# Fitting a nanobody to the toxin RelE

The starting design is a nanobody that rests its CDR1 and CDR3 loops against the helices and an adjoining strand of its target, the addiction module toxin RelE.

Target sequence: MSYSIKWTPSVLKDMEKLPEKITERIINKIEELKFNPFHYLEHYEGADVYKLRVGDYRALIDVDFSNKILKVRIVGHRRNIYKKF

Starting nanobody: QVQLQESGGGLVQAGGSLRLSCTTSGRSSFRLDVSWFRQAPGEEREFVGAIYWSDGSTYYADSVKGRFTISRDNAKNTFYLQMNSLKTEDTAVYYCAATLQVIDITDESEYAYWGQGTQVTVSS

The predicted pose of the binder on its target:
């Protein structure tokens, strides 16, 4: 079974602030996770929160193992994303 | 930035047909799943139907199945709700709603973008 991606409304609104090409790369990279989620994901701080690297940007993703859902929690520039966490 | 605009509402006789449009604009990188909801006066908003961007598959509430059809025209960034065999019970404000990927098509909280609604009135 593959994972589903959940994009919260707030994350989508934050992504509207990014350049189109950056959002396209982020979306495409996250879509790849449906079939092999842990190939690109790295543990963040030892919790069930993972990060995905897309150039200078990062996505923080909550993993719901029981329901096979990758919830995109935060997207932002690498310099700023950990201030939101 | 991402905006949805419904059109095509109006007054129609029972048994008639009407086609609603939902035009999307803003960001071409957002490949949107789209659903229609409706709200009659004094009632909760209810799911009508959905179309997935990925494969174009469609799903409908039981109350409209067989009468309503959702389609998409990617060149015009427009989604359609074709409503046939209309009943007075179909009278409502119809909303299109969209998000990047939906898991539960009936869950209003999953949809990031909403139109302002278009009135459909079905007279007997």

All structures and binding effects here come from computation, not measurement. Residues are numbered sequentially along each chain, without an antibody numbering scheme.

In CDR1, binder residues Arg27 to Phe30 lie along the target from Glu16 to Ile27. In CDR3, Leu100, Gln101 and Ile103 cover the area around target Trp7, while Ala112 and Tyr113 meet the helix running from target Pro9 to Glu16. Each round alters the best design so far, called the template, and is compared with it. Substitutions carry forward only when they improve on the template.

## First contacts in CDR1 and CDR3

Round 1. What happens when binder Ser29 changes to Leu?

Prediction: A weaker binder is expected. Serine hydrogen-bonds to target Glu20 and Thr23, whereas leucine, with no hydroxyl, only grazes Thr23. Binder Ser28 also loses its backbone bond to Glu20, suggesting that a small polar residue helps seat this stretch of CDR1.

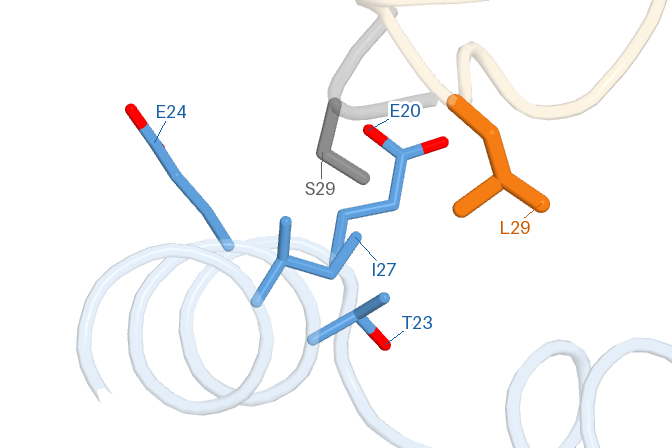
Ser29 to Leu, with the old side chain gray, the new one orange, and target Glu20, Thr23, Glu24 and Ile27 blue. The close-ups each come from a single predicted structure, whose polar contacts are dashed; a bond that most other predictions lack is treated as absent in the text.

Round 2. How does the nanobody fare with Leu100 to Phe in CDR3?

Prediction: It is expected to bind more weakly. Either side chain rests on target Trp7, Leu12 and Ile27, but binder Ser28 and Ser29 lose hydrogen bonds across the interface. The larger ring may shift the nanobody enough to disturb CDR1.

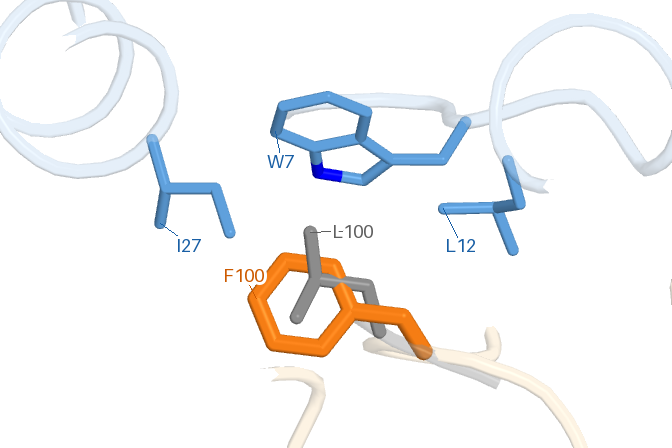
Leu100 to Phe beside target Trp7, Leu12 and Ile27.

Round 3. What follows from pairing Ala112 to Asp with Tyr113 to Met in CDR3?

Prediction: This pair is expected to make a much weaker binder. In the template, alanine touches target Pro9 and Leu12, and tyrosine lies along Leu12, Lys13 and Glu16, hydrogen-bonding to the last. The variant cannot be placed reliably. A carboxylate beside nonpolar residues or the missing tyrosine could each be responsible.

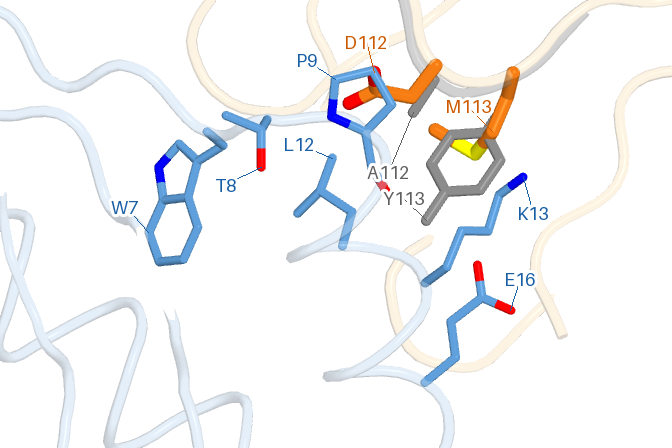
Ala112 to Asp and Tyr113 to Met, overlaid on the template's pose near target Pro9, Leu12, Lys13 and Glu16.

Round 4. What does Arg27 to Tyr do in CDR1?

Prediction: Expected binding weakens. Arginine donates hydrogen bonds to the backbone of target Glu16 and Leu18, and also bonds to Thr23. Tyrosine bonds to the backbone of Glu20 instead, and the neighboring binder serines lose hydrogen bonds. Exposed carbonyls at a helix end often welcome a positive charge, which may be what tyrosine lacks.

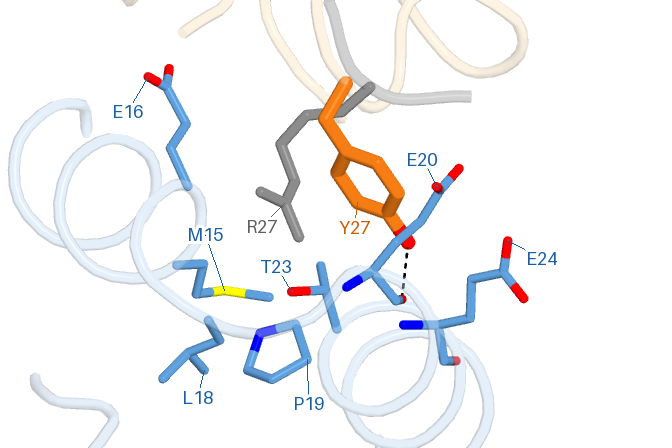
Arg27 to Tyr among target Glu16, Leu18, Glu20 and Thr23.

Round 5. Suppose binder Phe30 changes to Leu and Ala112 to Trp. What results?

Prediction: The result is expected to be a far weaker binder. Phenylalanine sits against target Glu16 and Ile27, and alanine against Pro9 and Leu12. With one shrunk and the other enlarged, no dependable binding arrangement emerges, and the two effects cannot be separated.

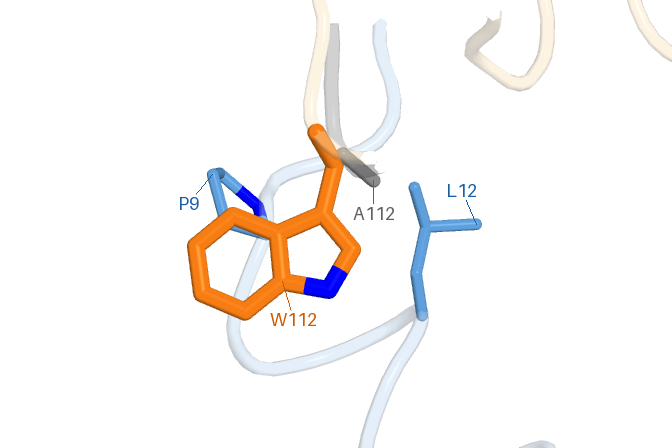
Ala112 to Trp next to target Pro9 and Leu12.

Round 6. What about a single substitution in CDR1, Phe30 to Ile?

Prediction: A weaker binder is expected here. The variant's position on RelE is uncertain, so its contacts are unknown. Isoleucine is also hydrophobic, which suggests that the ring's reach or flat shape matters in spanning target Glu16 and Ile27.

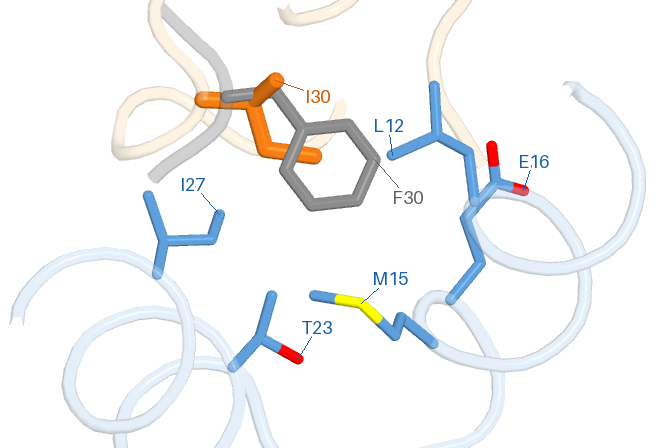
Phe30 to Ile with target Leu12, Met15, Glu16, Thr23 and Ile27.

## CDR3 along the strand and first helix

Round 7. How do binder Gln101 to Asn and Ala112 to Arg work together?

Prediction: Together they are expected to give a stronger binder, and both enter the template. Glutamine leans on target Trp7 and hydrogen-bonds to Glu31 and Lys34. The shorter asparagine gives up Lys34 but keeps Glu31, adds a hydrogen bond to Trp7 and touches Ile5. Arginine retains alanine's contact with target Leu12 but not Pro9. A closer fit of the amide to the strand is a plausible cause, though neither substitution is tested alone.

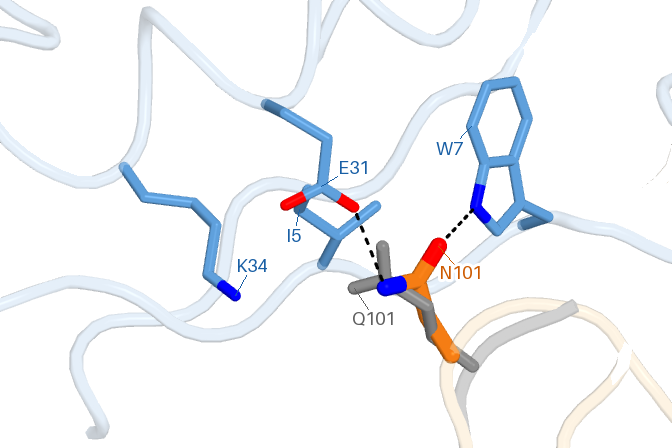
Gln101 to Asn amid target Ile5, Trp7, Glu31 and Lys34.

## The turn between the target helices

Round 8. What is the effect of binder Ser29 to Arg?

Prediction: Binding is expected to be much weaker. Serine hydrogen-bonds to target Glu20 and nestles against Thr23 and Glu24. Although the glutamates might seem to invite a positive charge, the variant finds no well-defined position. There is probably too little room for arginine.

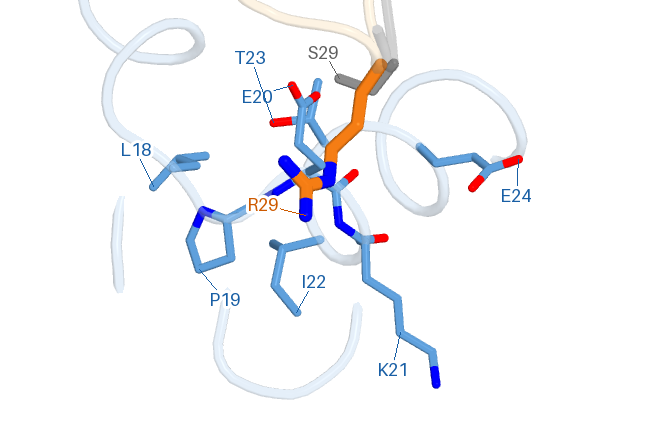
Ser29 to Arg, overlaid on the template's pose by target Glu20, Thr23 and Glu24.

Round 9. Where does Arg27 to Thr leave the nanobody?

Prediction: It becomes a weaker binder in the model. The template's arginine reaches the backbone of target Met15, Glu16 and Leu18 and forms a salt bridge with Glu20. Threonine makes no lasting contact, and binder Arg31 loses a salt bridge to target Glu24. A short, neutral side chain seems unable to engage this turn.

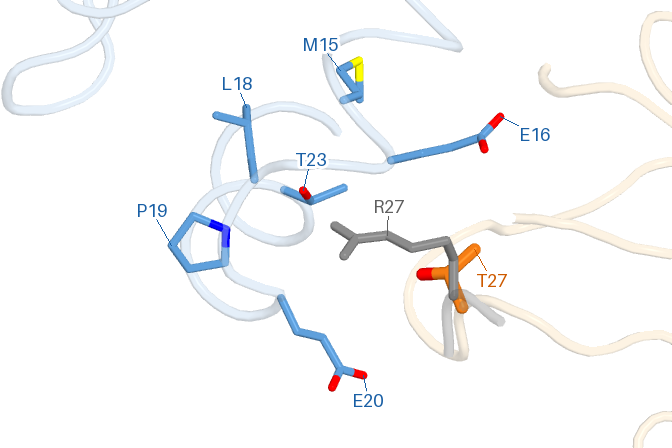
Arg27 to Thr facing target Met15, Glu16, Leu18 and Glu20.

Round 10. And what of binder Arg27 to Lys?

Prediction: This variant is expected to be a stronger binder, so Lys27 joins the template. Lysine keeps the hydrogen bonds to target Thr23 and the backbone of Met15, Glu16 and Leu18, though not the Glu20 salt bridge. Nearby, binder Ser28 gains a hydrogen bond to target Glu20, while binder Phe30 and Arg31 gain contact with target Leu12 and Ile27, respectively. The compact charged tip may satisfy the carbonyls while letting CDR1 settle closer.

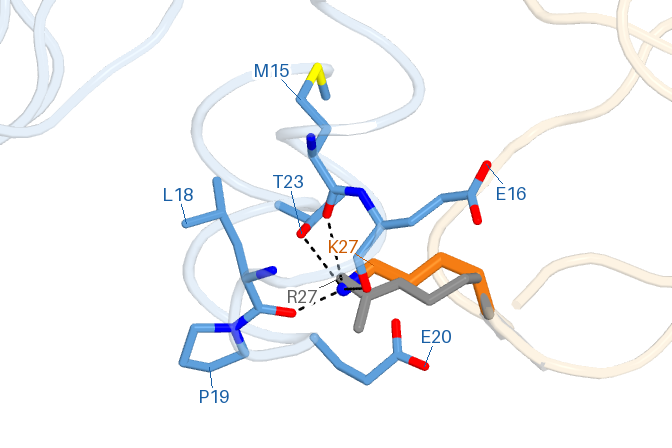
Arg27 to Lys facing target Met15, Glu16, Leu18, Glu20 and Thr23.

## Across the helical face

Round 11. What comes of combining binder Phe30 to His with Tyr113 to Phe?

Prediction: A far weaker binder is expected. Phe30 now fills a largely nonpolar patch formed by target Leu12, Met15, Glu16, Thr23 and Ile27, and Tyr113 hydrogen-bonds to Glu16. One substitution makes a ring more polar and the other removes a hydroxyl. Either could matter, and the variant yields no trustworthy complex to inspect.

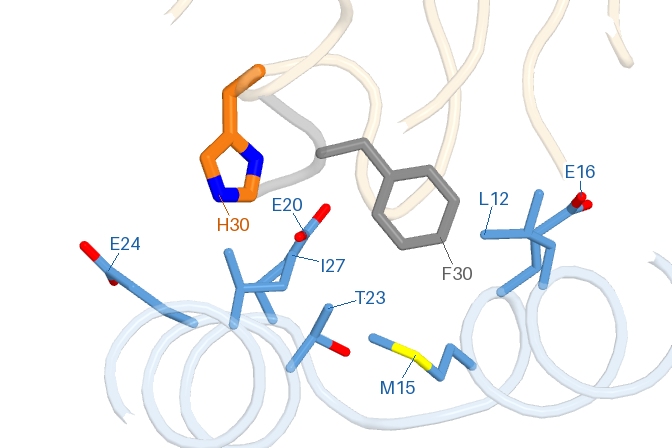
Phe30 to His, overlaid on the template's pose among target Leu12, Met15, Thr23 and Ile27.

Round 12. How does the design respond to Arg112 to Gln in CDR3?

Prediction: It is expected to bind more strongly, and the template takes on Gln112. Arginine touches only target Leu12. Glutamine keeps that contact, rests against Pro9 and hydrogen-bonds to its backbone. A neutral amide of this length appears well matched to the start of the helix.

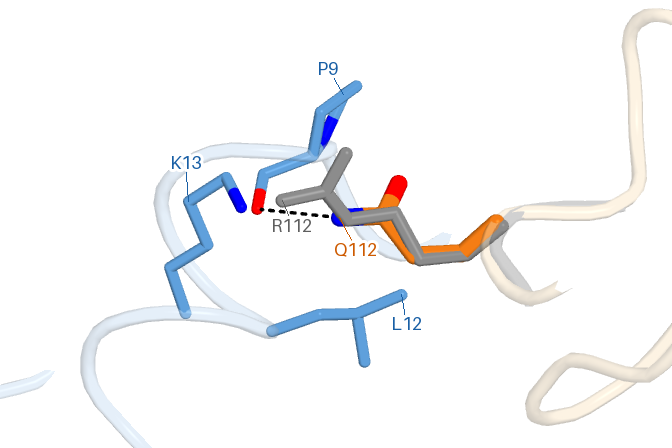
Arg112 to Gln alongside target Pro9, Leu12 and Lys13.

Round 13. What if binder Arg31 changes to Ser?

Prediction: The nanobody is expected to be a much weaker binder. This CDR1 arginine forms a salt bridge with target Glu24, lies across Ile27 and hydrogen-bonds to Asn28. With serine, the model cannot settle on a placement. The small neutral residue probably reaches none of these partners well.

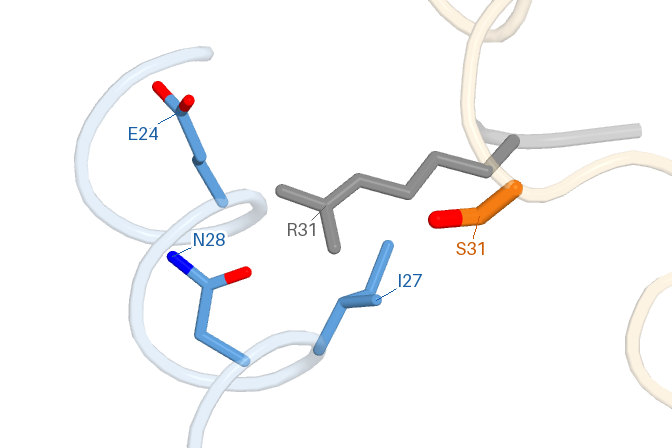
Arg31 to Ser, overlaid on the template's pose opposite target Glu24, Ile27 and Asn28.

Round 14. What do binder Ser28 to Gly and Leu100 to Lys do as a pair?

Prediction: Expected binding becomes far weaker. Serine hydrogen-bonds to target Glu20, and leucine covers Trp7, Leu12 and Ile27. The variant's contacts cannot be determined. Burying a charge in that hydrophobic patch is likely costly, but glycine may also loosen CDR1, so the cause remains open.

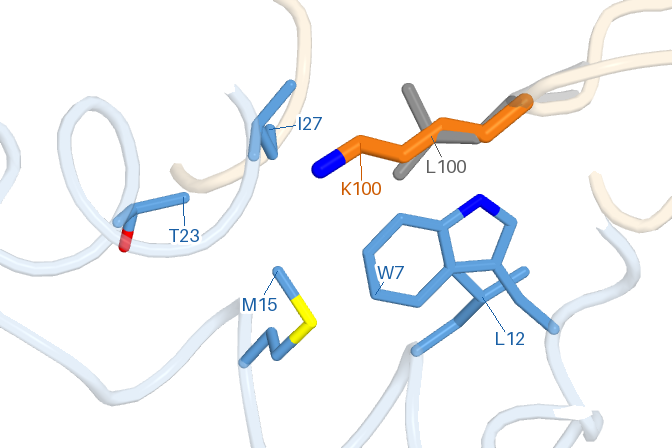
Leu100 to Lys, overlaid on the template's pose near target Trp7, Leu12 and Ile27.

## CDR1 along the second helix and the turn

Round 15. How does binder Arg31 to Asn turn out?

Prediction: It is expected to produce a much weaker binder, with no clear way of sitting on RelE. Asparagine can form hydrogen bonds, but lacks the charge to pair with target Glu24 and the long stem that crosses Ile27. Taken with the serine result, this suggests that polarity alone is insufficient.

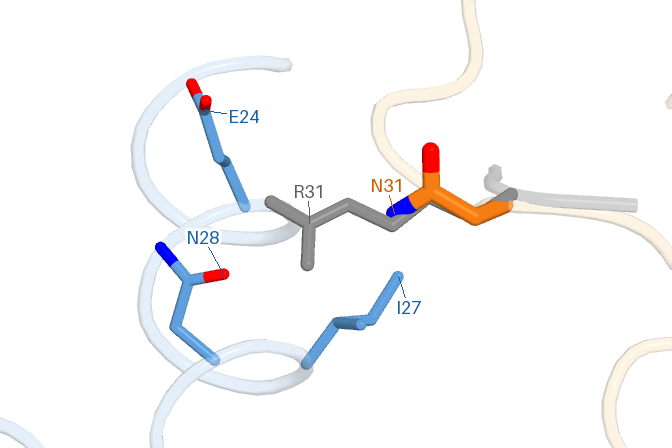
Arg31 to Asn, overlaid on the template's pose beside target Glu24, Ile27 and Asn28.

Round 16. What changes with Ser29 to His in CDR1?

Prediction: Far weaker binding is expected. Histidine still touches target Glu20 and Glu24, but loses serine's hydrogen bonds to Glu20 and its contact with Thr23. Binder Lys27 also loses its bonds to target Met15 and Thr23. As with leucine and arginine, extra bulk here seems to unseat the loop.

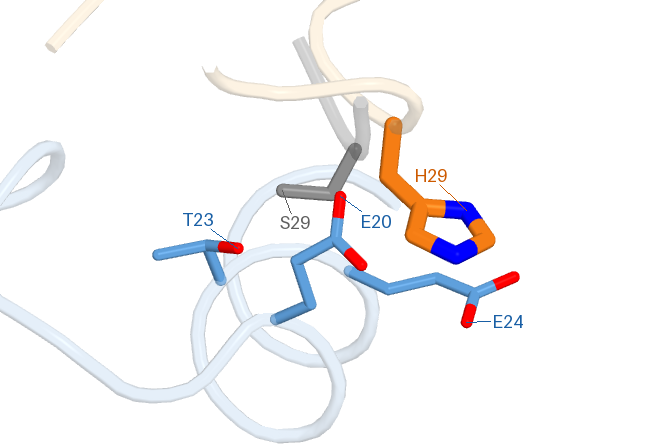
Ser29 to His against target Glu20, Thr23 and Glu24.

Round 17. What does binder Lys27 to Met bring?

Prediction: The variant is expected to be a weaker binder, so lysine stays. Methionine lies against target Glu16, Glu20 and Thr23 just as lysine does, but forfeits the hydrogen bonds to Thr23 and the backbone of Met15 and Leu18. Since the two are similar in size, the charged donor group probably makes the difference.

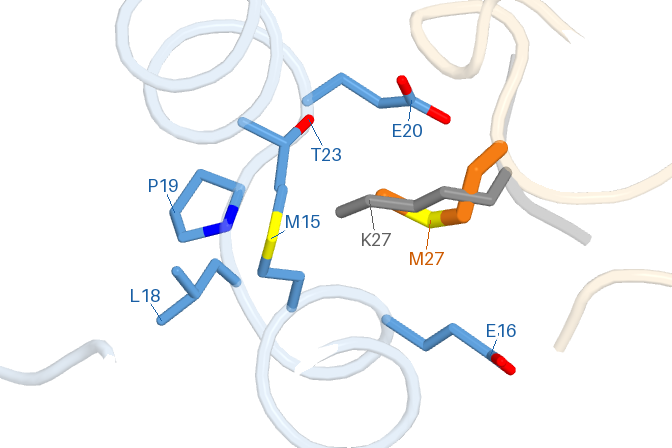
Lys27 to Met near target Met15, Glu16, Leu18, Glu20 and Thr23.

## The whole interface

The best design is the template from round 12, which is expected to be a much stronger binder than the start. It carries Arg27 to Lys, Gln101 to Asn and Ala112 to Gln, the last by way of arginine.

Final nanobody: QVQLQESGGGLVQAGGSLRLSCTTSGKSSFRLDVSWFRQAPGEEREFVGAIYWSDGSTYYADSVKGRFTISRDNAKNTFYLQMNSLKTEDTAVYYCAATLNVIDITDESEYQYWGQGTQVTVSS

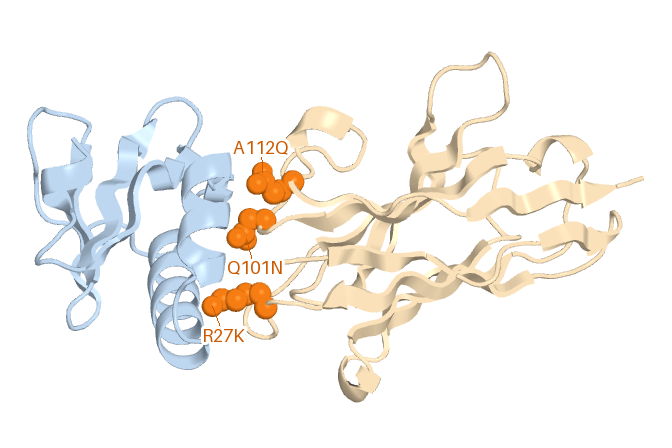
The final complex, with RelE pale blue, the nanobody pale orange, and side chains that differ from the start as orange spheres.

The predictions favor a hydrophobic center, with binder Phe30 and Leu100 covering the patch around target Trp7, Leu12 and Ile27. Shape appears to count, since other nonpolar residues tried there fare worse. Around that center, they favor long, positive side chains in CDR1: Lys27 for the backbone carbonyls at the target's turn, and Arg31 for target Glu24 and Asn28. Between these, binder Ser28 and Ser29 hydrogen-bond to target Glu20.

In CDR3, the predictions favor a neutral amide at 112, bonding to the backbone of target Pro9. Binder Asn101 engages target Trp7 and Glu31, and binder Tyr113 engages target Glu16, although those two positions, like 28, are changed only in pairs. The substitutions to avoid, by these predictions, are those that add bulk at binder position 29, remove the long charged side chain at 27 or 31, or alter the shape or nonpolar character of 30 and 100.